# An antibody Fv against a stress-response A/B barrel protein

The target was a stress-response A/B barrel domain-containing protein, or possibly one domain of it.

Target sequence: MTLVHIVLFKFRSDVTQEHKQKFVSELKTLKSLPSVKNGRLIVGGPSVTDPIERSKGFEISLLSYHENQDALAEYQASDEHHRVTSTYMFPFKEDLVRFDFEVDPEDEYMCAFPISKTA

Starting Fv: VH: QVQLQQSGPRLVRPSQTLSLTCAISGDSISSGTAYWSWIRQSPSRGLEWLGRTFYDEEVRNDYAVSVKSRITVNPDTSRNQFTLQLNSVTPEDTALYYCAREAPDLGKLSVLSFDYWGQGTLVTVSS VL: QSALTQPASVSGSPGQSITISCTGTSSDGDKYEFFNWYQQHPDKAPKVLLYEDKKFSSGVSSRFSGSKSGNTASLTISGLQAEDQADYHCSSYSVRRGLVFGGGTKLTVL

This is the structural model for those sequences.
């Protein structure tokens, strides 16, 4: 079973680019948590949406895979997740959008990406 | 201007609960833009961060490991204040207690600091 | 013992420059980020001064400056004045410990 965790981040206008870059690098470290299914955690940004206004000011995104809701809860409760979000996100954000969904069983095969470093 | 006003008893007996309140004016505890912290100061330990609360539709609390089993920090959004409860106190908990806002320096620095502090409450734990 | 080491005291004469160090302990392999400095006069709450080499909006004198290298931050006060006599505290976020303060430094102006 796979649960997909999606977060979009909008930062307060005064937050520096340096801070946002540090946040991205720190988020990427969370892929090593055992609660992240097969290390599948992707951080994206800036948005390439055209026209850009359709991104509604959200500029960084996270997509991660978890076994189920219990694994997502373990991920969110972990010390490292707490350190990253509390230090670089919560008092700096203007808004977040969260959207988590369980993958239908017939679509599960599309979540089985090869673990390969061929670029 | 942000101001933090502390209240609470100044003498607490060992094994009892230390309770303090910090009332906020000039900012909102529910704005989602700052942490609200308790810090204490003693000659032997210097400044010691105890814990904080953050409210953005949910309450998020963090506590120092040294007091985690005994501490609770609660926001009260309707009264724009937050409280410290420290259970099972001993004379080692005797200190000057501060509440403080931990926030970014908006428009200048994207870094958290304790930019506003309460007046301090000296709490003595003694029989 | 504090995870951030500051000298217990430092002194200087009016007009001199002094520097106060703040070092995260290297013995535990920890990393320290977000060094802040606070000034505390007797019977007053601390007041934030600096984030590393940058001043906060709170109206900090140009005589105060700072630096950071690795796990060490430094606060320098140039043109020392009588009103600079105070306690100075550093703080940082330890990757392993969260928020920590140094032991404080008492500055005496002779």
């Amino acid at each position: 079973m796979t649960l997909v965790h999606i977060v979009l981040f909008k930062f307060r206008s005064d937050v520096t680019q340096e801070h946002k870059q540090k946040f991205v690098s720190e988020l990427k470290t969370l892929k090593s948590l055992p609660s992240v299914k097969n290390g599948r955690l992707i951080v994206g940004g800036p948005s390439v949406t055209d026209p850009i206004e359709r991104s509604k000011g959200f500029e960084i995104s996270l997509l991660s895979y978890h076994e189920n809701q219990d694994a997502l809860a373990e991920y969110q409760a972990s010390d490292e997740h707490h350190r990253v979000t509390s230090t670089y996100m919560f008092p700096f954000k203007e808004d977040l959008v969260r959207f988590d969904f369980e993958v239908d069983p017939e679509d599960e095969y599309m979540c089985a990406f090869p673990i390969s470093k061929t670029a | 201007q942000v101001q933090l006003q502390q209240s609470g008893p100044r003498l607490v007996r060992p094994s009892q609960t230390l309770s303090l309140t910090c009332a906020i004016s000039g900012d909102s505890i529910s704005s989602g833009t700052a942490y609200w912290s308790w810090i204490r100061q003693s000659p032997s330990r210097g400044l010691e961060w105890l814990g904080r609360t953050f409210y953005d539709e949910e309450v998020r609390n963090d506590y120092a490991v040294s007091v985690k089993s005994r501490i609770t920090v609660n926001p009260d959004t309707s009264r724009n204040q937050f409280t410290l409860q420290l259970n099972s106190v001993t004379p080692e908990d005797t200190a000057l207690y501060y509440c403080a806002r931990e926030a970014p320096d908006l428009g200048k620095l994207s870094v958290l600091s304790f930019d506003y502090w309460g007046q301090g409450t000296l709490v003595t734990v003694s029989s | 013992q504090s995870a951030l080491t500051q000298p217990a005291s430092v002194s200087g004469s009016p007009g001199q420059s002094i520097t106060i160090s703040c070092t995260g302990t290297s013995s535990d392999g920890d990393k320290y980020e977000f060094f802040n400095w606070y000034q505390q006069h007797p019977d007053k709450a601390p007041k934030v001064l600096l984030y590393e080499d940058k001043k906060f909006s709170s109206g900090v004198s140009s005589r105060f400056s700072g630096s950071k290298s690795g796990n060490t931050a430094s606060l320098t006060i140039s043109g020392l004045q009588a009103e600079d006599q105070a306690d100075y505290h550093c703080s940082s976020y330890s990757v392993r410990r969260g928020l920590v303060f140094g032991g404080g430094t008492k500055l005496t102006v002779l």

The site centred on a target helix carrying His82, Arg83, Ser86, Thr87 and Tyr88, and the hydrophobic loop of Phe90, Pro91 and Phe92 that follows it. Binder residues are labelled heavy or light and numbered sequentially along each chain; unlabelled residues are the target's. All structures and effects on binding were computational predictions, not measurements. Each candidate was built on the template, the best design so far.

## 1. Heavy Arg60Ile

Heavy Arg60 lay against Phe90, close to the like-charged Arg98. For predicted binding, isoleucine was inconsequential, and the template stayed. The Phe90 contact survived and the charge pairing disappeared, suggesting that the repulsion had cost little.

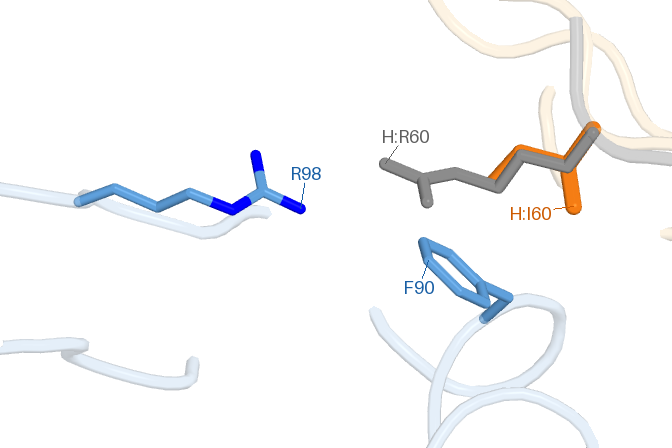
Heavy Arg60Ile, with the old side chain gray, the new one orange, and target Phe90 and Arg98 blue. Throughout, dashed lines are the polar contacts of just the one model drawn; the discussion ignores those that don't recur across predictions.

## 2. Heavy Thr33Ser

Heavy Thr33 rested against Arg12. Relative to the template, the serine variant was predicted to bind better, and it was carried forward. Serine only grazed Arg12 and Pro91, but light Glu33 gained a salt bridge to Arg83 and light Tyr93 reached Thr87. Removing a methyl may have let the Fv settle differently.

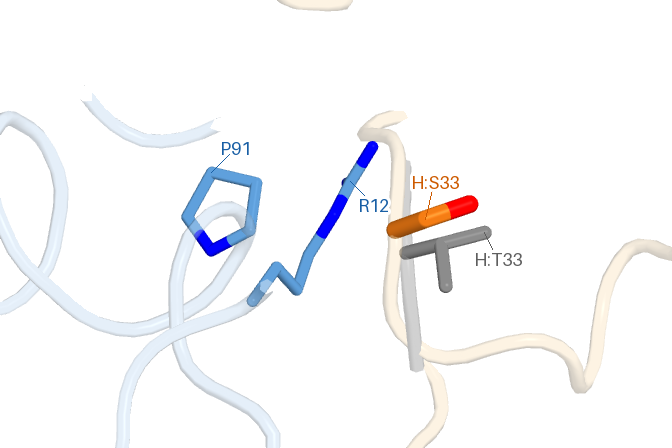
Heavy Thr33Ser beside target Arg12 and Pro91.

## 3. Heavy Ala34Val + light Glu33Asp

Heavy Ala34 brushed Pro91, while light Glu33 bridged to Arg83 and hydrogen-bonded to Tyr88 near the acidic Glu26. If tested, this pair was expected to come out ahead, and it became the template. The valine made no steady contact, and the aspartate kept both polar interactions. A shorter acid may hold them with less flexibility to lose, although neither substitution was isolated.

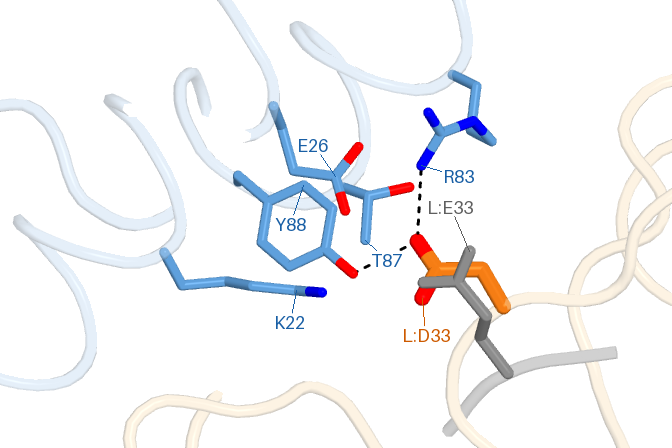
Light Glu33Asp among target Glu26, Arg83 and Tyr88.

## 4. Heavy Ser110Ala + light Tyr93Ile

Heavy Ser110 touched His19 and Phe92, with a backbone hydrogen bond to His19; light Tyr93 now leaned on Arg83. Introducing the pair brought a large decline in predicted binding. Alanine kept the serine's contacts, but isoleucine left Arg83, and light Asp33 lost its salt bridge and hydrogen bond. That pointed tentatively to the light chain.

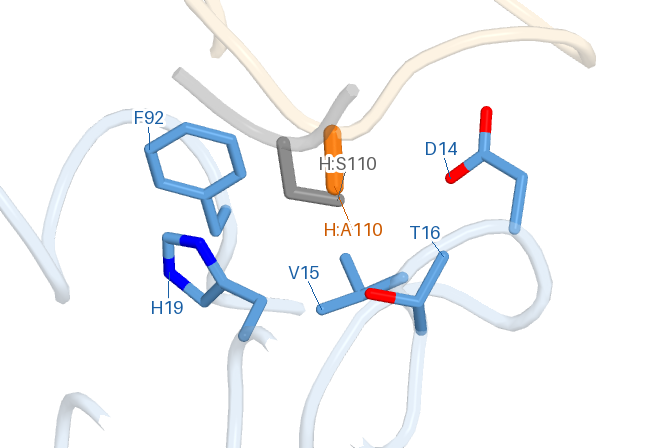
Heavy Ser110Ala near target Thr16, His19 and Phe92.

## 5. Heavy Pro104Ile + light Tyr93Trp

Heavy Pro104 sat against Phe92, and light Tyr93 against Arg83. For modelled binding, the pair was very harmful. Both replacements kept those partners, but heavy Leu112 lost Pro91 and Phe92, and heavy Ser110 its bond to His19. Extra bulk or the loss of proline's rigidity may have displaced CDR-H3.

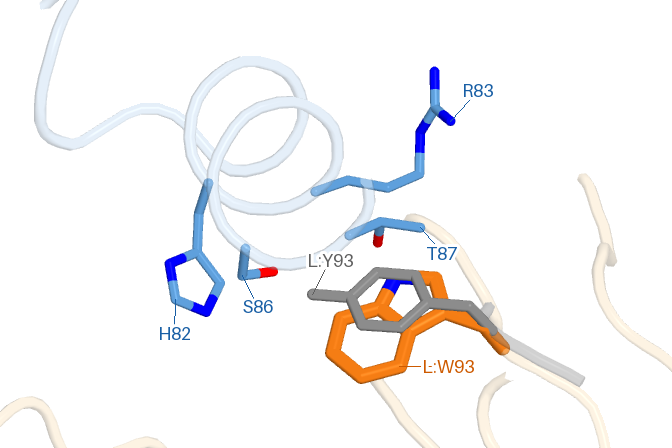
Light Tyr93Trp beside target His82, Arg83, Ser86 and Thr87.

## 6. Heavy Leu112Ser + light Asp33Val

Heavy Leu112 covered Thr87, Pro91 and Phe92, while light Asp33 held Arg83 and Tyr88. This candidate was predicted to bind worse than the template. Serine made no lasting contact, and valine merely rested on Arg83. Losing either the hydrophobic cover or the polar bonds could have explained the drop.

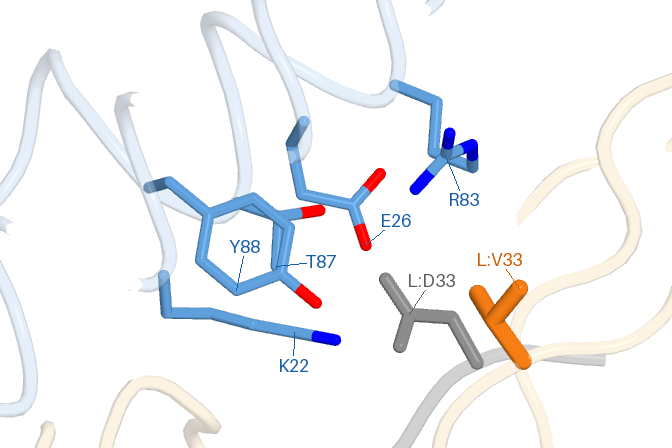
Light Asp33Val with target Glu26, Arg83 and Tyr88.

## 7. Heavy Ser110Ala + light Asp53Val

Heavy Ser110 met His19 and Phe92, whereas light Asp53 had no steady target partner. In a test, the pair was expected to finish far behind the template. This time alanine lost the backbone bond to His19, and valine stayed off the target. These contacts did not readily explain so large a loss.

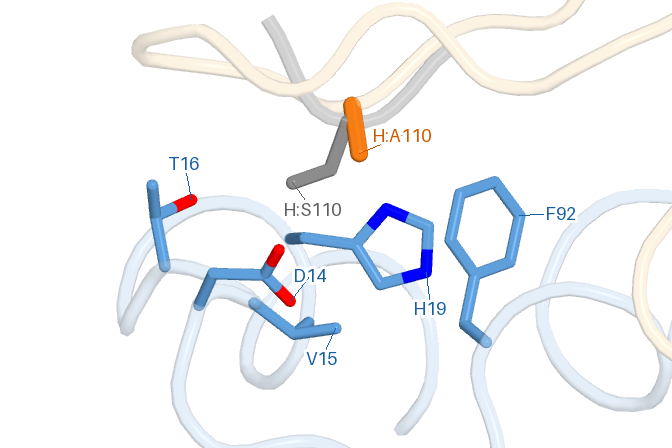
Heavy Ser110Ala beside target Thr16, His19 and Phe92.

## 8. Heavy Tyr35Phe

Heavy Tyr35 lay against Ser86 and Pro91 and hydrogen-bonded to the Ser86 backbone. Introducing phenylalanine gave a steep decline in computed binding. The Fv could no longer be placed reliably. Since only a hydroxyl was removed, its bond was probably an anchor.

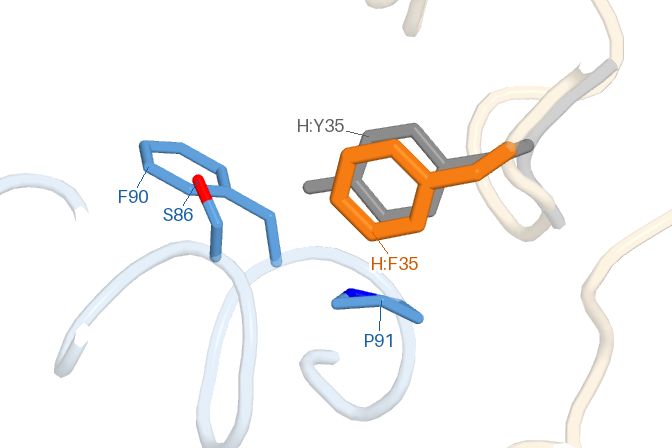
Heavy Tyr35Phe with target Ser86, Phe90 and Pro91.

## 9. Light Asp33Ile + light Tyr93His

Both original residues engaged Arg83, and the aspartate also bonded to Tyr88. For predicted binding, the substitutions were harmful. Isoleucine only skimmed Thr87 and Tyr88, histidine scarcely reached Thr87, and light Val95 lost Glu80. Releasing Arg83 probably loosened the hold on the helix.

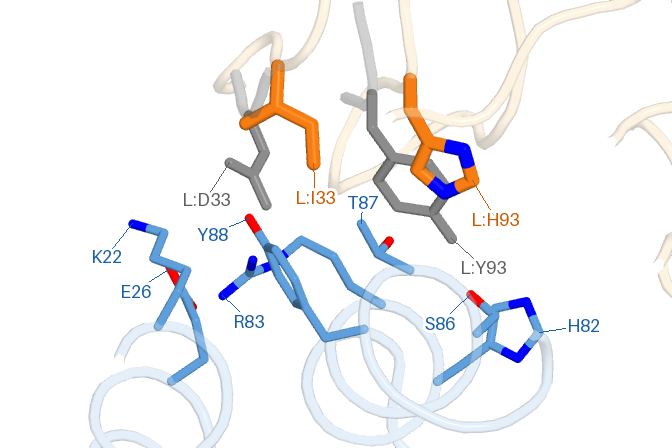
Light Asp33Ile + light Tyr93His around target Arg83, Thr87 and Tyr88.

## 10. Heavy Ser33Thr + light Asp33Glu

Heavy Ser33 grazed Arg12 and Pro91, and light Asp33 bonded to Arg83 and Tyr88. With both starting residues restored, the Fv was predicted to bind far worse than the template. Threonine returned to Arg12, while glutamate kept Tyr88 but bridged to Lys22 instead of Arg83. This suggested that one or both shorter side chains mattered.

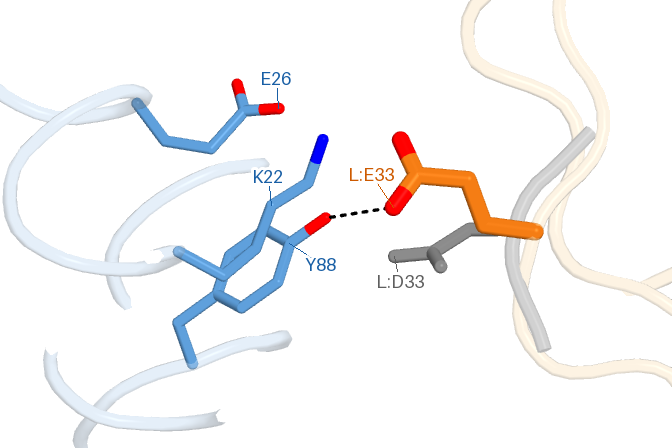
Light Asp33Glu with target Lys22, Glu26 and Tyr88, the old binder laid onto the new pose.

## 11. Heavy Val111Met

Heavy Val111 made only glancing contact with Phe92. If tested, methionine was expected to come out behind the template. It found no steady partner, so the cost may have been indirect, perhaps through the shape of CDR-H3.

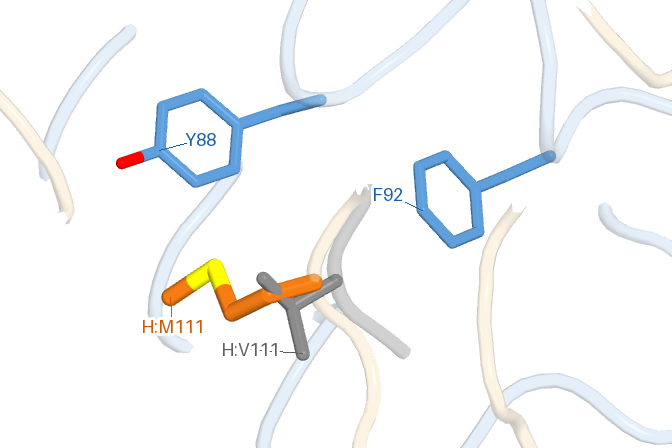
Heavy Val111Met near target Tyr88 and Phe92.

## 12. Light Tyr93Arg

Light Tyr93 lay against Arg83. Introducing arginine produced a large fall in predicted binding. It just brushed Thr87, and light Asp33 lost its bond to Tyr88. The loss of the ring against Arg83 probably mattered, perhaps compounded by the added positive charge.

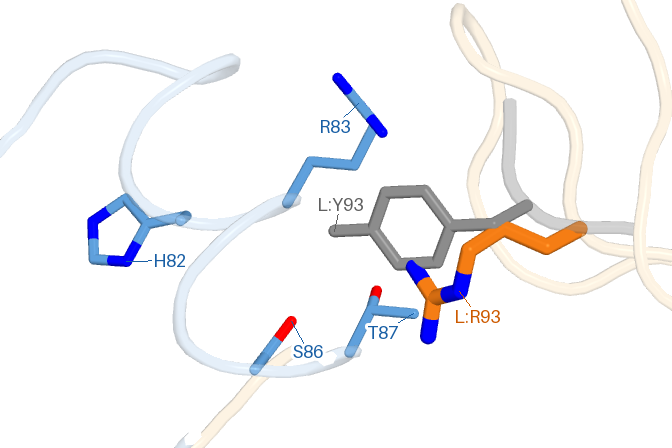
Light Tyr93Arg beside target Arg83 and Thr87.

## 13. Heavy Arg52Gln

Heavy Arg52 hydrogen-bonded to Ser86. For computed binding, glutamine was severely harmful. No dependable arrangement of the complex emerged. The shorter, neutral side chain may have been unable to maintain this second link to Ser86.

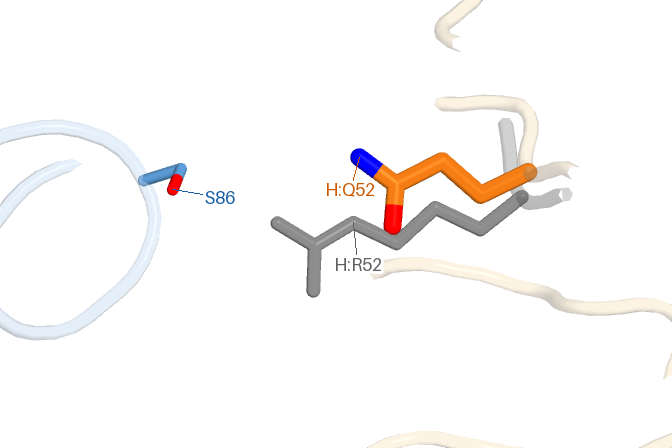
Heavy Arg52Gln with target Ser86, the variant laid onto the earlier design's pose.

## 14. Light Tyr93Leu

Here leucine replaced the tyrosine that rested on Arg83. Relative to the template, it was predicted to bind far worse. Leucine settled on Thr87, light Asp33 lost its salt bridge, and heavy Ser110 lost its bond to His19. Hydrophobicity alone apparently could not replace tyrosine.

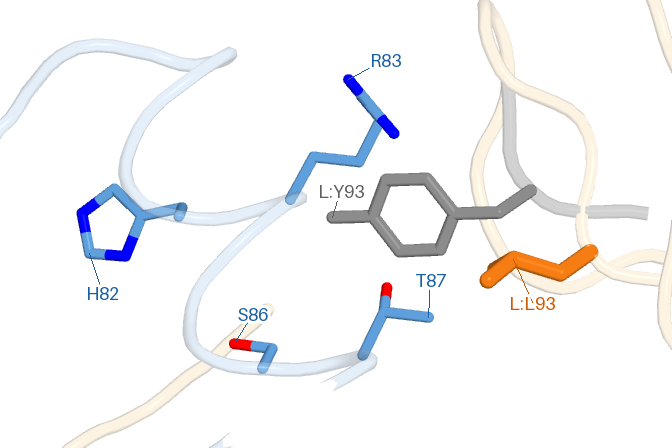
Light Tyr93Leu beside target Arg83 and Thr87.

## 15. Heavy Tyr55Leu + light Phe34Trp

Heavy Tyr55 had no stable target contact, and light Phe34 lay on Thr87. If tested, the pair was expected to come out ahead, and it became the template. Leucine stayed off the target and tryptophan kept Thr87. Heavy Glu57 gained a salt bridge to Lys93 and light Asp33 nestled against Arg83, although heavy Ser110 lost its backbone bond. Either substitution may have helped by repositioning its neighbours.

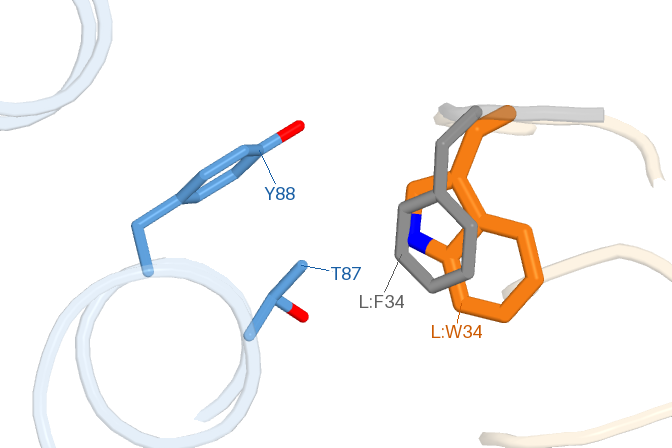
Light Phe34Trp with target Thr87 and Tyr88.

## 16. Light Asp33Glu + light Trp34Phe

Light Asp33 touched and bonded to Arg83 and Tyr88, while light Trp34 covered Thr87. Restoring the starting residues brought a sharp decline in modelled binding. Phenylalanine touched Thr87 and Tyr88; glutamate kept the salt bridge but lost its packing and the Tyr88 bond. The longer acid again seemed a poorer fit, though the smaller ring may have contributed.

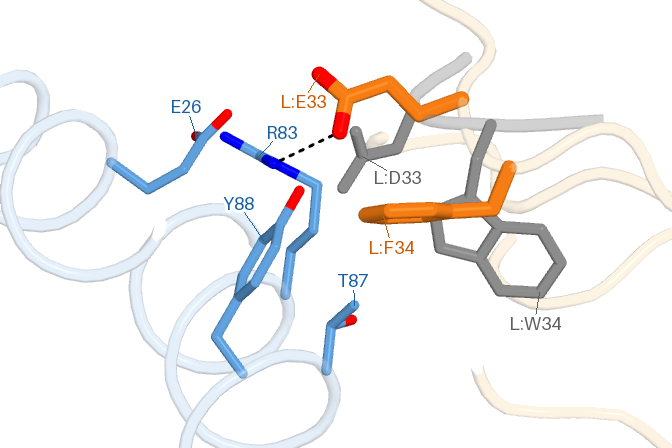
Light Asp33Glu + light Trp34Phe with target Glu26, Arg83, Thr87 and Tyr88.

## 17. Heavy Pro104Asp + heavy Leu112Met

Both original residues lay against Phe92, and the leucine also met Pro91. For predicted binding, the pair was very harmful. The complex could not be modelled with confidence. A charge beside the hydrophobic loop, or a more flexible CDR-H3, could have been responsible.

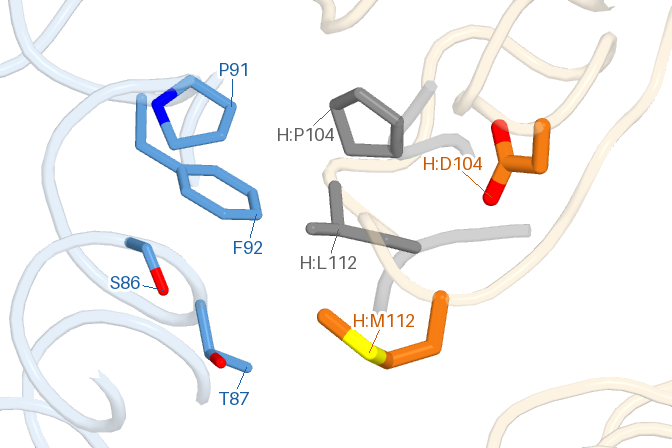
Heavy Pro104Asp + heavy Leu112Met near target Pro91 and Phe92, the variant laid onto the earlier design's pose.

## The final design and what the target wants

Candidate 15 was the overall best, carrying heavy Thr33Ser + heavy Ala34Val + heavy Tyr55Leu + light Glu33Asp + light Phe34Trp. It was predicted to bind far better than the starting Fv, with a confidently modelled interface.

Final Fv: VH: QVQLQQSGPRLVRPSQTLSLTCAISGDSISSGSVYWSWIRQSPSRGLEWLGRTFLDEEVRNDYAVSVKSRITVNPDTSRNQFTLQLNSVTPEDTALYYCAREAPDLGKLSVLSFDYWGQGTLVTVSS VL: QSALTQPASVSGSPGQSITISCTGTSSDGDKYDWFNWYQQHPDKAPKVLLYEDKKFSSGVSSRFSGSKSGNTASLTISGLQAEDQADYHCSSYSVRRGLVFGGGTKLTVL

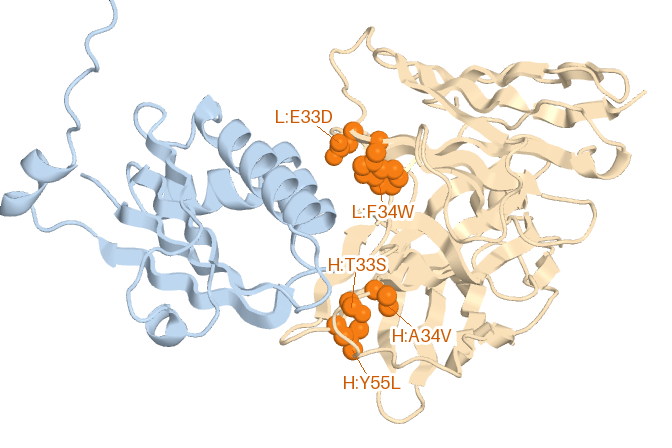
The final complex, target pale blue and binder pale orange, with side chains that differ from the start as orange spheres.

Along the helix, the predictions favored hydrogen-bond donors to Ser86, namely heavy Tyr35 and heavy Arg52. Around Arg83 they favored light Tyr93 and a short acid, light Asp33, which also reached Tyr88. The hydrophobic loop was covered by nonpolar heavy Phe54, heavy Pro104 and heavy Leu112, while heavy Asp56 and heavy Glu57 paired with Lys93. Small heavy Ser33 was preferred to threonine, and light Trp34 over Thr87 was favored together with heavy Leu55.

The predictions argued against removing either Ser86 donor or replacing light Tyr93 or heavy Val111. Less certainly, because these substitutions came in pairs, they also disfavored lengthening or neutralizing light Asp33 and placing polar side chains at heavy positions 104 and 112.